Interviewer: The target is an EthD family reductase, with this sequence: MMIGACSFLRKKRHHDDAAFYSHWLNVHGPLAAQLHGVTQYLQSHFMADSPRTNDLARSLNVNGLAEMWFETEADREICYASEQEKVCDVDSLLFIGASARVVTDVTPVKRPPREPAKGKRVFLFNADGTRELRSAFRALSELPGITGITDHLVTKPGAEPTQEREAVRIAVSRIVTVGANEPRRLDRAQDILLAGAGNDVAVFDSTEHYLV

The starting minibinder is: RMSRRERYDALRRDFDESPEATLRFARENLPPEEFKIFEDIFLSSVRAAAAHGSSGSFREQAFEDLFDVFIS

The predicted pose of the binder on its target:
């Protein structure tokens, strides 16, 4: 079982979306890719205007999700105490307006390849994340064109950020991410995953960017 | 001795905008641990601008924004 650090990011109020995503991917990303102990680092850039992003997701007002994986909790703690994490923290002040970080137990139900998926969808379960999804995950794993399925069970919810940055207030118990070789494959995957019971699940259509 | 803001303002008025000059100013005016952080972020910004075609405007903005972090 692996450990996840999942960070939800919101841009600063008056910043341009394109500038936010460019800095995140091209400036912050390479700095964070130098963190020791990180075995995978993905950025999901949320598409708020996509018809496949639902109203609950839009209401959370977040621009993306950073996923970092560690082999152990000790590795995560060492990483967060590192000098390189200080560099990343300072850089975050240039482009992040609000954030929240959660720690998760990560199950790679279908391990994604070491490259970005051509379509990605992120599902946030904000209540009862203990719902049994084993049958759904088996069905998803058998679908043609599904390239990755990651199940995050939240073990440490986010702390309030510093006074200099607004908190992203997300009551999330589980994060499921699904990658595909074509974005349209995700609609069928979503139907299976949610089994018609998705009213309280935030759904973010997104692009995926692979950094580690 | 001048404040960090005063030194930044003087540099902006009298100094060229080259990456080398920016790093020299930062090295002379920040404690070593702050300079190391500044250097890493600034150089990442310069590399991003070179790769994606935003070098001039990005360089000046990155210097101002980043230095403001250390003087606030």
């Amino acid at each position: 079982m692996m450990i996840g650090a999942c960070s939800f990011l919101r841009k600063k109020r008056h910043h341009d979306d394109a500038a936010f995503y460019s800095h995140w991917l091209n400036v912050h990303g390479p700095l964070a890719a130098q963190l020791h102990g990180v075995t995978q680092y993905l950025q999901s850039h949320f598409m708020a205007d996509s018809p496949r992003t639902n109203d609950l997701a839009r209401s959370l007002n977040v621009n993306g999700l950073a996923e970092m994986w560690f082999e152990t909790e000790a590795d995560r703690e060492i990483c967060y105490a590192s000098e390189q994490e200080k560099v990343c923290d300072v850089d975050s002040l240039l482009f992040i307006g609000a954030s929240a970080r959660v720690v998760t137990d990560v199950t790679p139900v279908k391990r994604p390849p070491r490259e970005p998926a051509k379509g990605k969808r992120v599902f946030l379960f904000n209540a009862d994340g203990t719902r049994e999804l084993r049958s759904a995950f088996r069905a998803l794993s058998e679908l043609p064109g599904i390239t990755g399925i990651t199940d995050h069970l939240v073990t440490k919810p986010g702390a309030e950020p510093t006074q200099e940055r607004e908190a992203v207030r997300i009551a999330v118990s589980r994060i499921v991410t699904v990658g595909a070789n074509e974005p349209r494959r995700l609609d069928r995957a979503q139907d299976i995953l949610l089994a018609g019971a998705g009213n309280d699940v935030a759904v973010f259509d997104s692009t995926e960017h692979y950094l580690v | 001795r001048m404040s960090r803001r005063e030194r930044y303002d003087a540099l902006r008025r009298d100094f060229d905008e080259s990456p080398e000059a920016t790093l020299r100013f930062a090295r002379e005016n920040l404690p070593p641990e702050e300079f190391k952080i500044f250097e890493d972020i600034f150089l990442s910004s310069v590399r991003a601008a070179a790769a994606h075609g935003s070098s001039g405007s990005f360089r000046e903005q990155a210097f101002e924004d980043l230095f403001d972090v250390f003087i606030s």

Every structure and outcome here is a computed prediction, and none comes from a binding measurement.

The first trial changes the binder's serine 44 to arginine, phenylalanine 58 to valine and phenylalanine 70 to aspartate. What happens?

Designer: Ser44, in helix 3, lies against the target's Val27 and Leu31 and hydrogen-bonds to the Val27 backbone. In helix 4, Phe58 has no stable contact and Phe70 grazes target Val90. The predicted loss is large. The binder shifts, Arg44 keeps only Leu31, and neither Val58 nor Asp70 holds a contact. New contacts from the binder's Arg4 and Tyr8 don't compensate. Arginine may be too bulky here, though its effect isn't isolated.

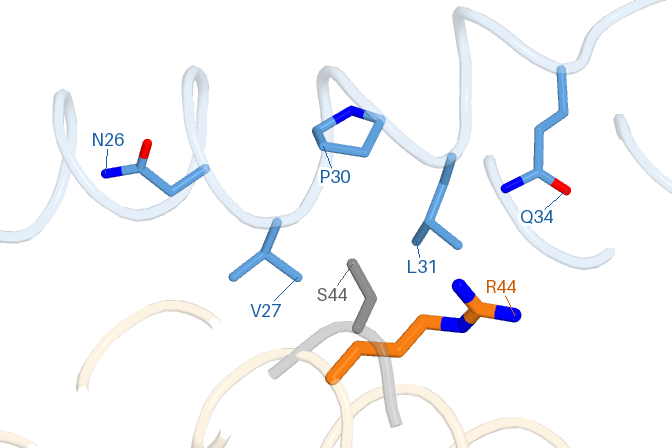
Serine 44 to arginine, with the old side chain gray, the new one orange and target residues, including Val27 and Leu31, blue. These views use one predicted model apiece and draw its polar contacts as dashes; the description keeps to bonds found in a majority of the models.

Interviewer: What about isoleucine 37 to histidine, isoleucine 41 to leucine and phenylalanine 70 to methionine?

Designer: Both helix 3 isoleucines rest on the target's Val87 and Val90, with Ile41 also reaching Asp91, while Phe70 brushes Val90. Predicted affinity is much lower, and no reliable binding arrangement emerges. A polar histidine may be a poor partner for two valines.

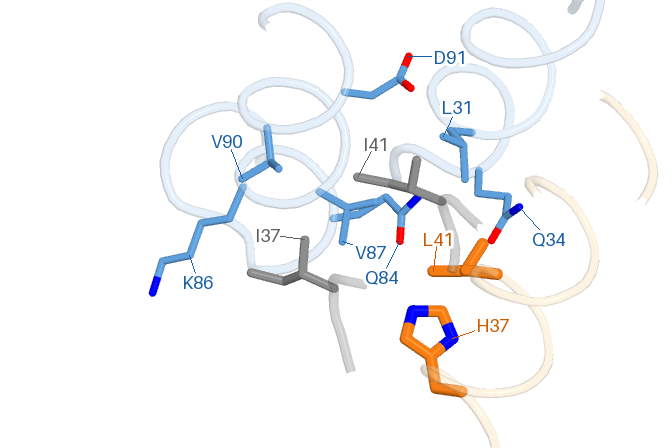
Isoleucine 41 to leucine and isoleucine 37 to histidine, overlaid on the earlier pose near target Val87, Val90 and Asp91.

Interviewer: And aspartate 65 to alanine with valine 69 to leucine?

Designer: In helix 4, Asp65 just reaches target Leu94, and Val69 sits against target Leu93. The pair is expected to hurt badly. The binder can't be placed with confidence, so contacts offer no explanation.

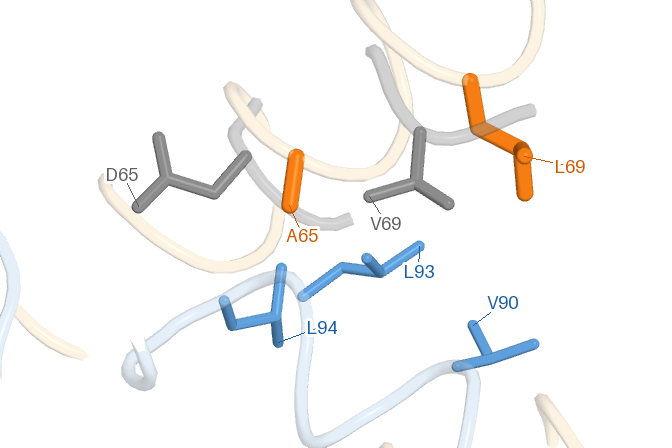
Valine 69 to leucine and aspartate 65 to alanine, overlaid on the earlier pose near target Val90, Leu93 and Leu94.

Interviewer: How do aspartate 40 to glutamate and phenylalanine 58 to leucine fare?

Designer: Asp40, in helix 3, skims the target's Leu31, Gln84 and Val87, and Phe58 has no regular partner. Predicted affinity is about the same. The longer Glu40 settles against Leu31 and Val87 and hydrogen-bonds to Gln84, while Leu58 stays unengaged. The cost of partly burying a charge may offset those contacts. The starting design remains the template, the one we build on.

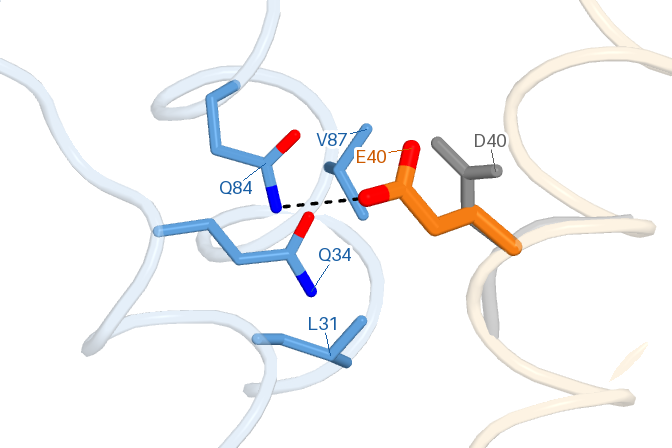
Aspartate 40 to glutamate, beside target Leu31, Gln84 and Val87.

Interviewer: Suppose we change aspartate 40 to leucine, alanine 48 to arginine and aspartate 65 to glutamate.

Designer: The aspartates make only those light contacts, while Ala48, in helix 3, lies against target Asn26. This brings a large predicted loss, with no dependable pose. Arginine may not fit where a methyl group sat, but the other substitutions could contribute.

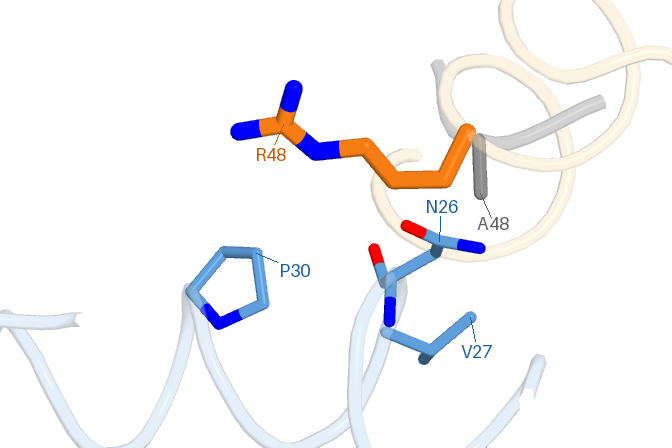
Alanine 48 to arginine, beside target Asn26, Val27 and Pro30.

Interviewer: What comes of isoleucine 37 to leucine, serine 44 to tyrosine and histidine 52 to glutamine?

Designer: Ile37 meets target Val87 and Val90, Ser44 meets target Val27 and Leu31, and His52, further along helix 3, hydrogen-bonds to target Asn26. Predicted affinity is far lower, and the binder's placement becomes uncertain. Crowding by the tyrosine ring is one plausible cause.

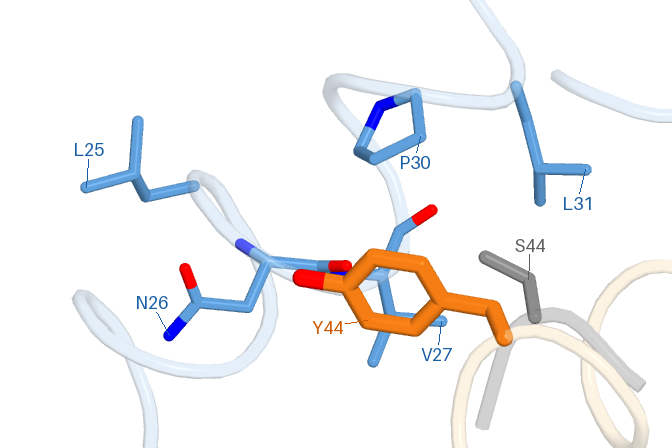
Serine 44 to tyrosine, overlaid on the earlier pose near target Leu25, Val27 and Leu31.

Interviewer: And serine 44 to tyrosine with histidine 52 to asparagine and aspartate 65 to phenylalanine?

Designer: That replaces the hydrogen-bond partners of target Val27 and Asn26, plus a light contact with target Leu94. It is expected to hurt severely, again leaving no trustworthy pose. Bulk at 44 is a recurring suspect, although both tyrosine trials also remove His52.

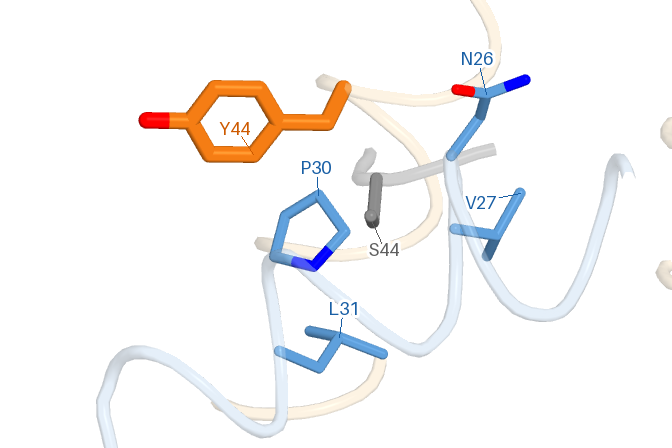
Serine 44 to tyrosine, overlaid on the earlier pose near target Asn26, Val27, Pro30 and Leu31.

Interviewer: Next are aspartate 14 to alanine, aspartate 40 to glutamine and serine 44 to alanine.

Designer: Asp14, in helix 1, has no lasting contact. Asp40 skims target Leu31, Gln84 and Val87, and Ser44 bonds to the backbone of target Val27. Together they give a predicted gain, and this becomes the template. Gln40 hydrogen-bonds to Gln84 and leans on Val87, Ala44 rests on Leu31 without the backbone bond, and Ala14 stays uninvolved. Glutamine may offer glutamate's reach without its charge, and a small nonpolar alanine may suit Leu31, but the credit can't be divided.

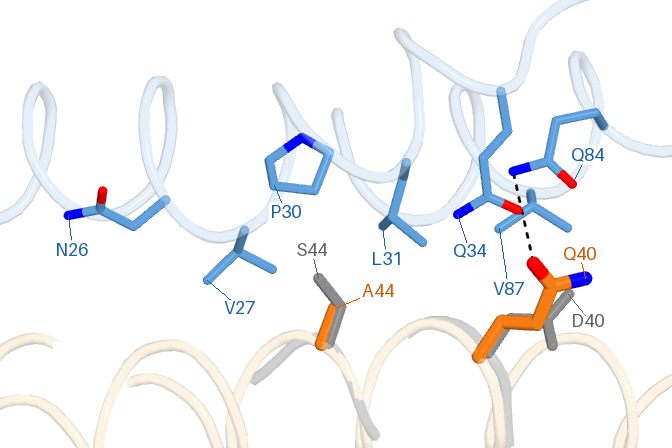
Serine 44 to alanine and aspartate 40 to glutamine, beside target Val27, Leu31, Gln84 and Val87.

Interviewer: From there, what about phenylalanine 58 to isoleucine, leucine 66 to glutamate and phenylalanine 70 to glutamate?

Designer: In this template all three helix 4 residues engage the target: Phe58 at Ala19 and His23, Leu66 at Leu94, and Phe70 at Val90. The predicted loss is large. Ile58 adds the target's His15 and Phe95, and the binder's Gln61 bonds to His15, but neither glutamate holds a contact. Charges probably suit that hydrophobic surface poorly.

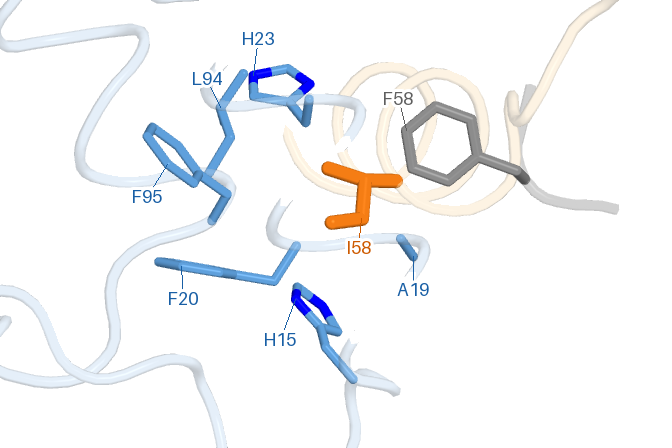
Phenylalanine 58 to isoleucine, with the old binder overlaid on the new pose, near target His15, Ala19, His23 and Phe95.

Interviewer: How about alanine 44 to arginine, phenylalanine 58 to tyrosine and phenylalanine 70 to glutamine?

Designer: Ala44 touches target Leu31, Phe58 target Ala19 and His23, and Phe70 target Val90. Predicted affinity is much lower, with no well-defined complex. That fits crowding at 44 or lost hydrophobic contact at 70, without establishing either.

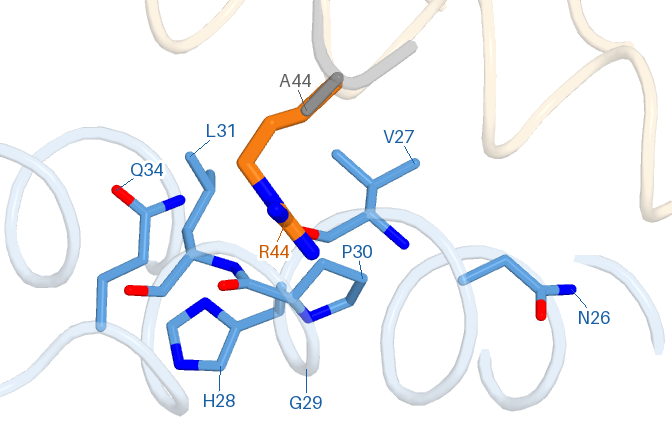
Alanine 44 to arginine, overlaid on the earlier pose near target Val27, Pro30 and Leu31.

Interviewer: And isoleucine 41 to arginine with histidine 52 to glutamine?

Designer: Ile41 covers the target's Val87, Val90 and Asp91, and His52 bonds to target Asn26. These substitutions are expected to hurt greatly, and the pose is unresolved. Arginine could in principle pair with Asp91, but burying its charge beside the valines may cost more.

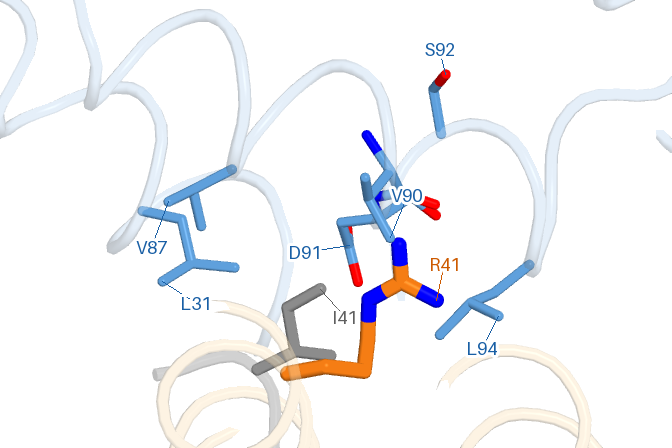
Isoleucine 41 to arginine, overlaid on the earlier pose near target Val87, Val90 and Asp91.

Interviewer: What do glycine 56 to proline and aspartate 65 to methionine do?

Designer: Gly56, early in helix 4, has no consistent contact, and Asp65 now lies against target Leu94. Predicted affinity is higher, so both substitutions enter the template. Met65 spans the target's His15, Leu94 and Phe95, while Pro56 stays unengaged. The binder's Ser57 bonds to target Asp16, Phe58 gains target Ser22 and Gln61 gains His15, though Gln40 loses its hydrogen bond. Proline may steady the helix's start, and removing a charge beside Leu94 may also help.

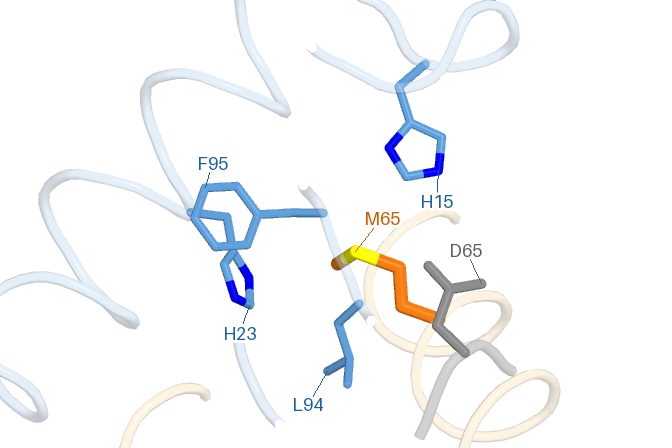
Aspartate 65 to methionine, beside target His15, Leu94 and Phe95.

Interviewer: Now take alanine 48 to aspartate, phenylalanine 58 to tyrosine and glutamine 61 to lysine.

Designer: Ala48 meets target Asn26, Phe58 meets target Ala19, Ser22 and His23, and Gln61 meets target His15 and Ala19. The result is a predicted loss. Asp48 adds target Val27, but Tyr58 keeps only Ala19, and Lys61 merely brushes target His15 and Asp16. Ser57 loses its bond, and Met65 leaves target Phe95. The added hydroxyl or the lysine may loosen this end of helix 4.

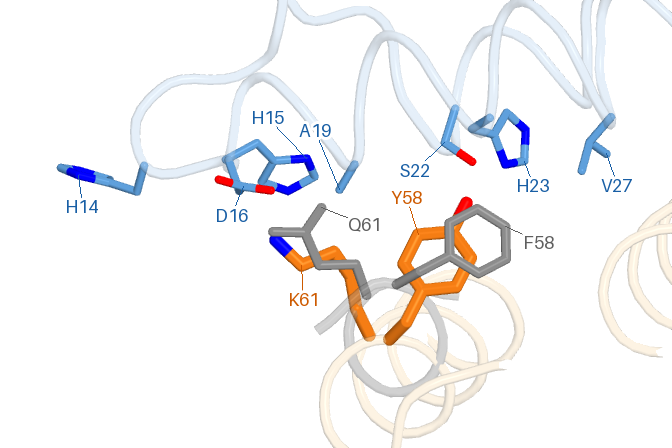
Phenylalanine 58 to tyrosine and glutamine 61 to lysine, beside target His15, Asp16, Ala19, Ser22 and His23.

Interviewer: What about serine 45 to threonine and glutamine 61 to valine?

Designer: Ser45, in helix 3, grazes target Val27, and Gln61 rests on target His15 and Ala19. Predicted affinity is essentially unchanged, so the template stays. Thr45 still grazes Val27 and Val61 keeps Ala19, while Ser57's bond and Phe58's contacts with target Ser22 and His23 disappear. Those contacts may therefore be dispensable, which cautions against blaming the previous loss on them alone.

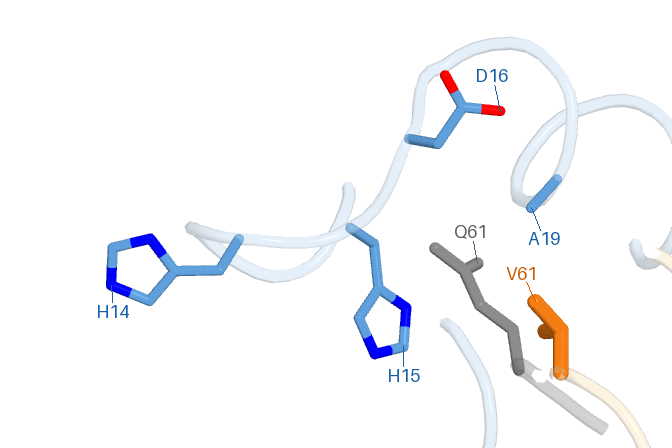
Glutamine 61 to valine, beside target His15, Asp16 and Ala19.

Interviewer: And isoleucine 41 to valine with valine 69 to alanine?

Designer: Here Ile41 sits on the target's Val90 and Asp91, and Val69 on its Leu93 and Leu94. There is a large predicted loss. Val41 keeps only Asp91, Ala69 has no firm contact, Ser57's bond goes, and Met65 leaves target His15. The shorter side chains probably leave the hydrophobic patch poorly covered.

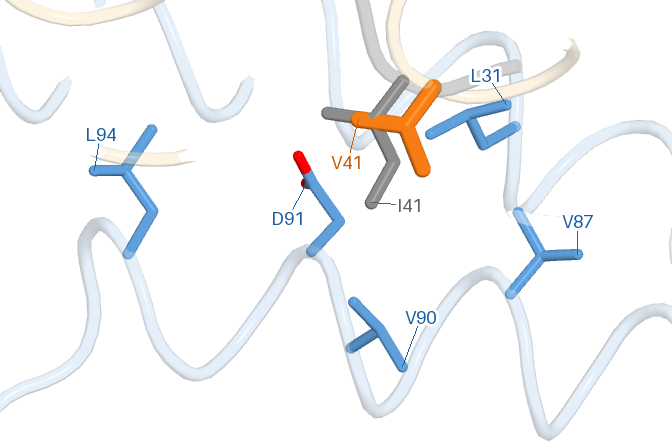
Isoleucine 41 to valine, beside target Val87, Val90 and Asp91.

Interviewer: What if we change isoleucine 41 to leucine and valine 69 to leucine?

Designer: The old contacts are the same, and predicted affinity is again far lower. Leu41 adds target Val87 and Gln40 regains its bond, but Leu69 only skims target Val90 and Leu93. The binder's Ser57, Phe58 and Met65 also lose contacts. Since leucine is comparably hydrophobic, shape probably matters, perhaps the branching near the backbone that isoleucine and valine share.

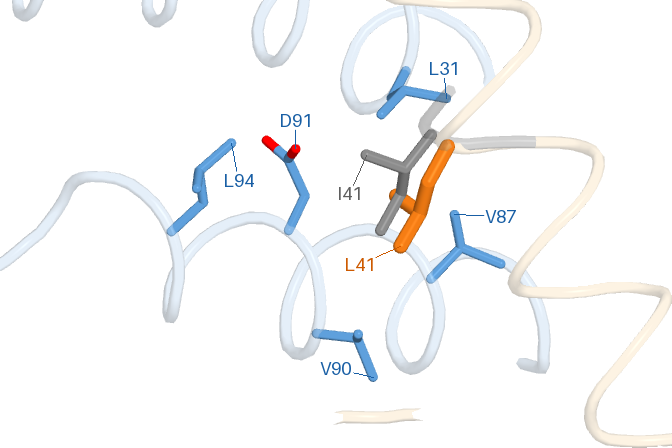
Isoleucine 41 to leucine, beside target Val87, Val90 and Asp91.

Interviewer: How do glutamine 40 to arginine, isoleucine 41 to tyrosine and phenylalanine 58 to alanine fare?

Designer: Gln40 leans on target Val87, Ile41 on target Val90 and Asp91, and Phe58 on target Ala19, Ser22 and His23. The combination is expected to hurt badly, and no convincing pose remains. Tyrosine may overfill the space at 41 while alanine leaves a gap at 58.

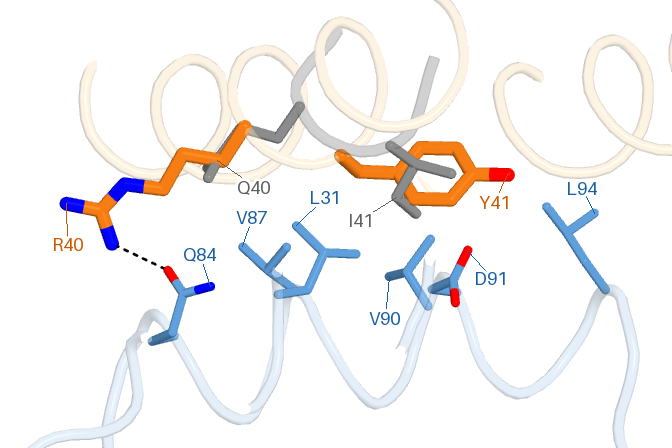
Isoleucine 41 to tyrosine and glutamine 40 to arginine, overlaid on the earlier pose near target Gln84, Val87, Val90 and Asp91.

Interviewer: And serine 45 to tyrosine with methionine 65 to glycine?

Designer: Ser45 brushes target Val27, and Met65 spans the target's His15, Leu94 and Phe95. The predicted gain is large, and this becomes the template. Tyr45 still only brushes Val27, and Gly65 scarcely reaches Leu94, so the contacts don't explain it. Neither substitution can be credited alone, but methionine's packing appears unnecessary in this design.

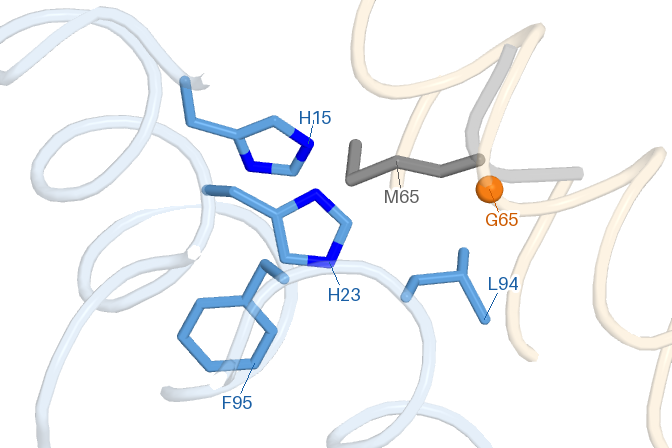
Methionine 65 to glycine, beside target His15, His23, Leu94 and Phe95.

Interviewer: Which design ranks highest overall?

Designer: That one, with predicted affinity far higher than the start's. It carries Ala14, Gln40, Ala44, Tyr45, Pro56 and Gly65, and its sequence is: RMSRRERYDALRRAFDESPEATLRFARENLPPEEFKIFEQIFLAYVRAAAAHGSSPSFREQAFEGLFDVFIS

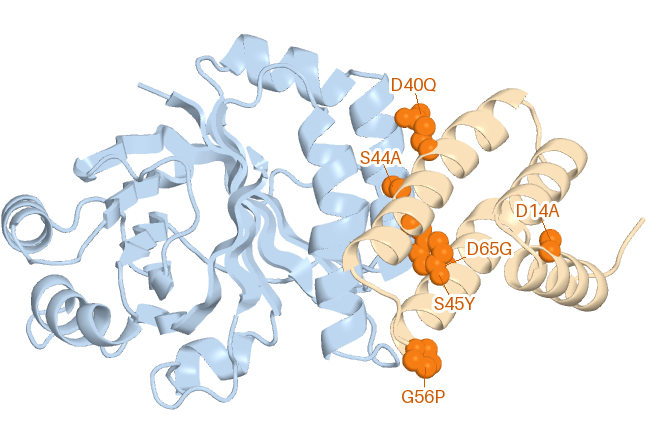
The whole final complex, with the target pale blue, the binder pale orange and side chains that differ from the start as orange spheres.

Interviewer: So what does this target want from a binder?

Designer: The predictions favor closely fitted hydrophobic side chains over the target's Val87, Val90, Leu93 and Leu94, supplied by the binder's Ile37, Ile41, Leu66, Val69 and Phe70. They also favor small residues at 44 and 48, facing target Leu31 and Asn26, and a neutral glutamine at 40 beside Val87. His52 stays against Asn26 in every template.

The binder's Ser57, Phe58 and Gln61 cover the target from His15 to Val27, and some substitutions at 58 and 61 appear tolerated. Pro56, Tyr45 and Gly65 belong to favored combinations despite making little contact.

The predictions disfavor combinations with bulk at 44, charge at 41, 48, 66 or 70, or a trimmed or reshaped Ile41 and Val69. Every trial changes several positions, so each of these preferences is an inference, and extra contacts alone are no assurance of higher predicted affinity.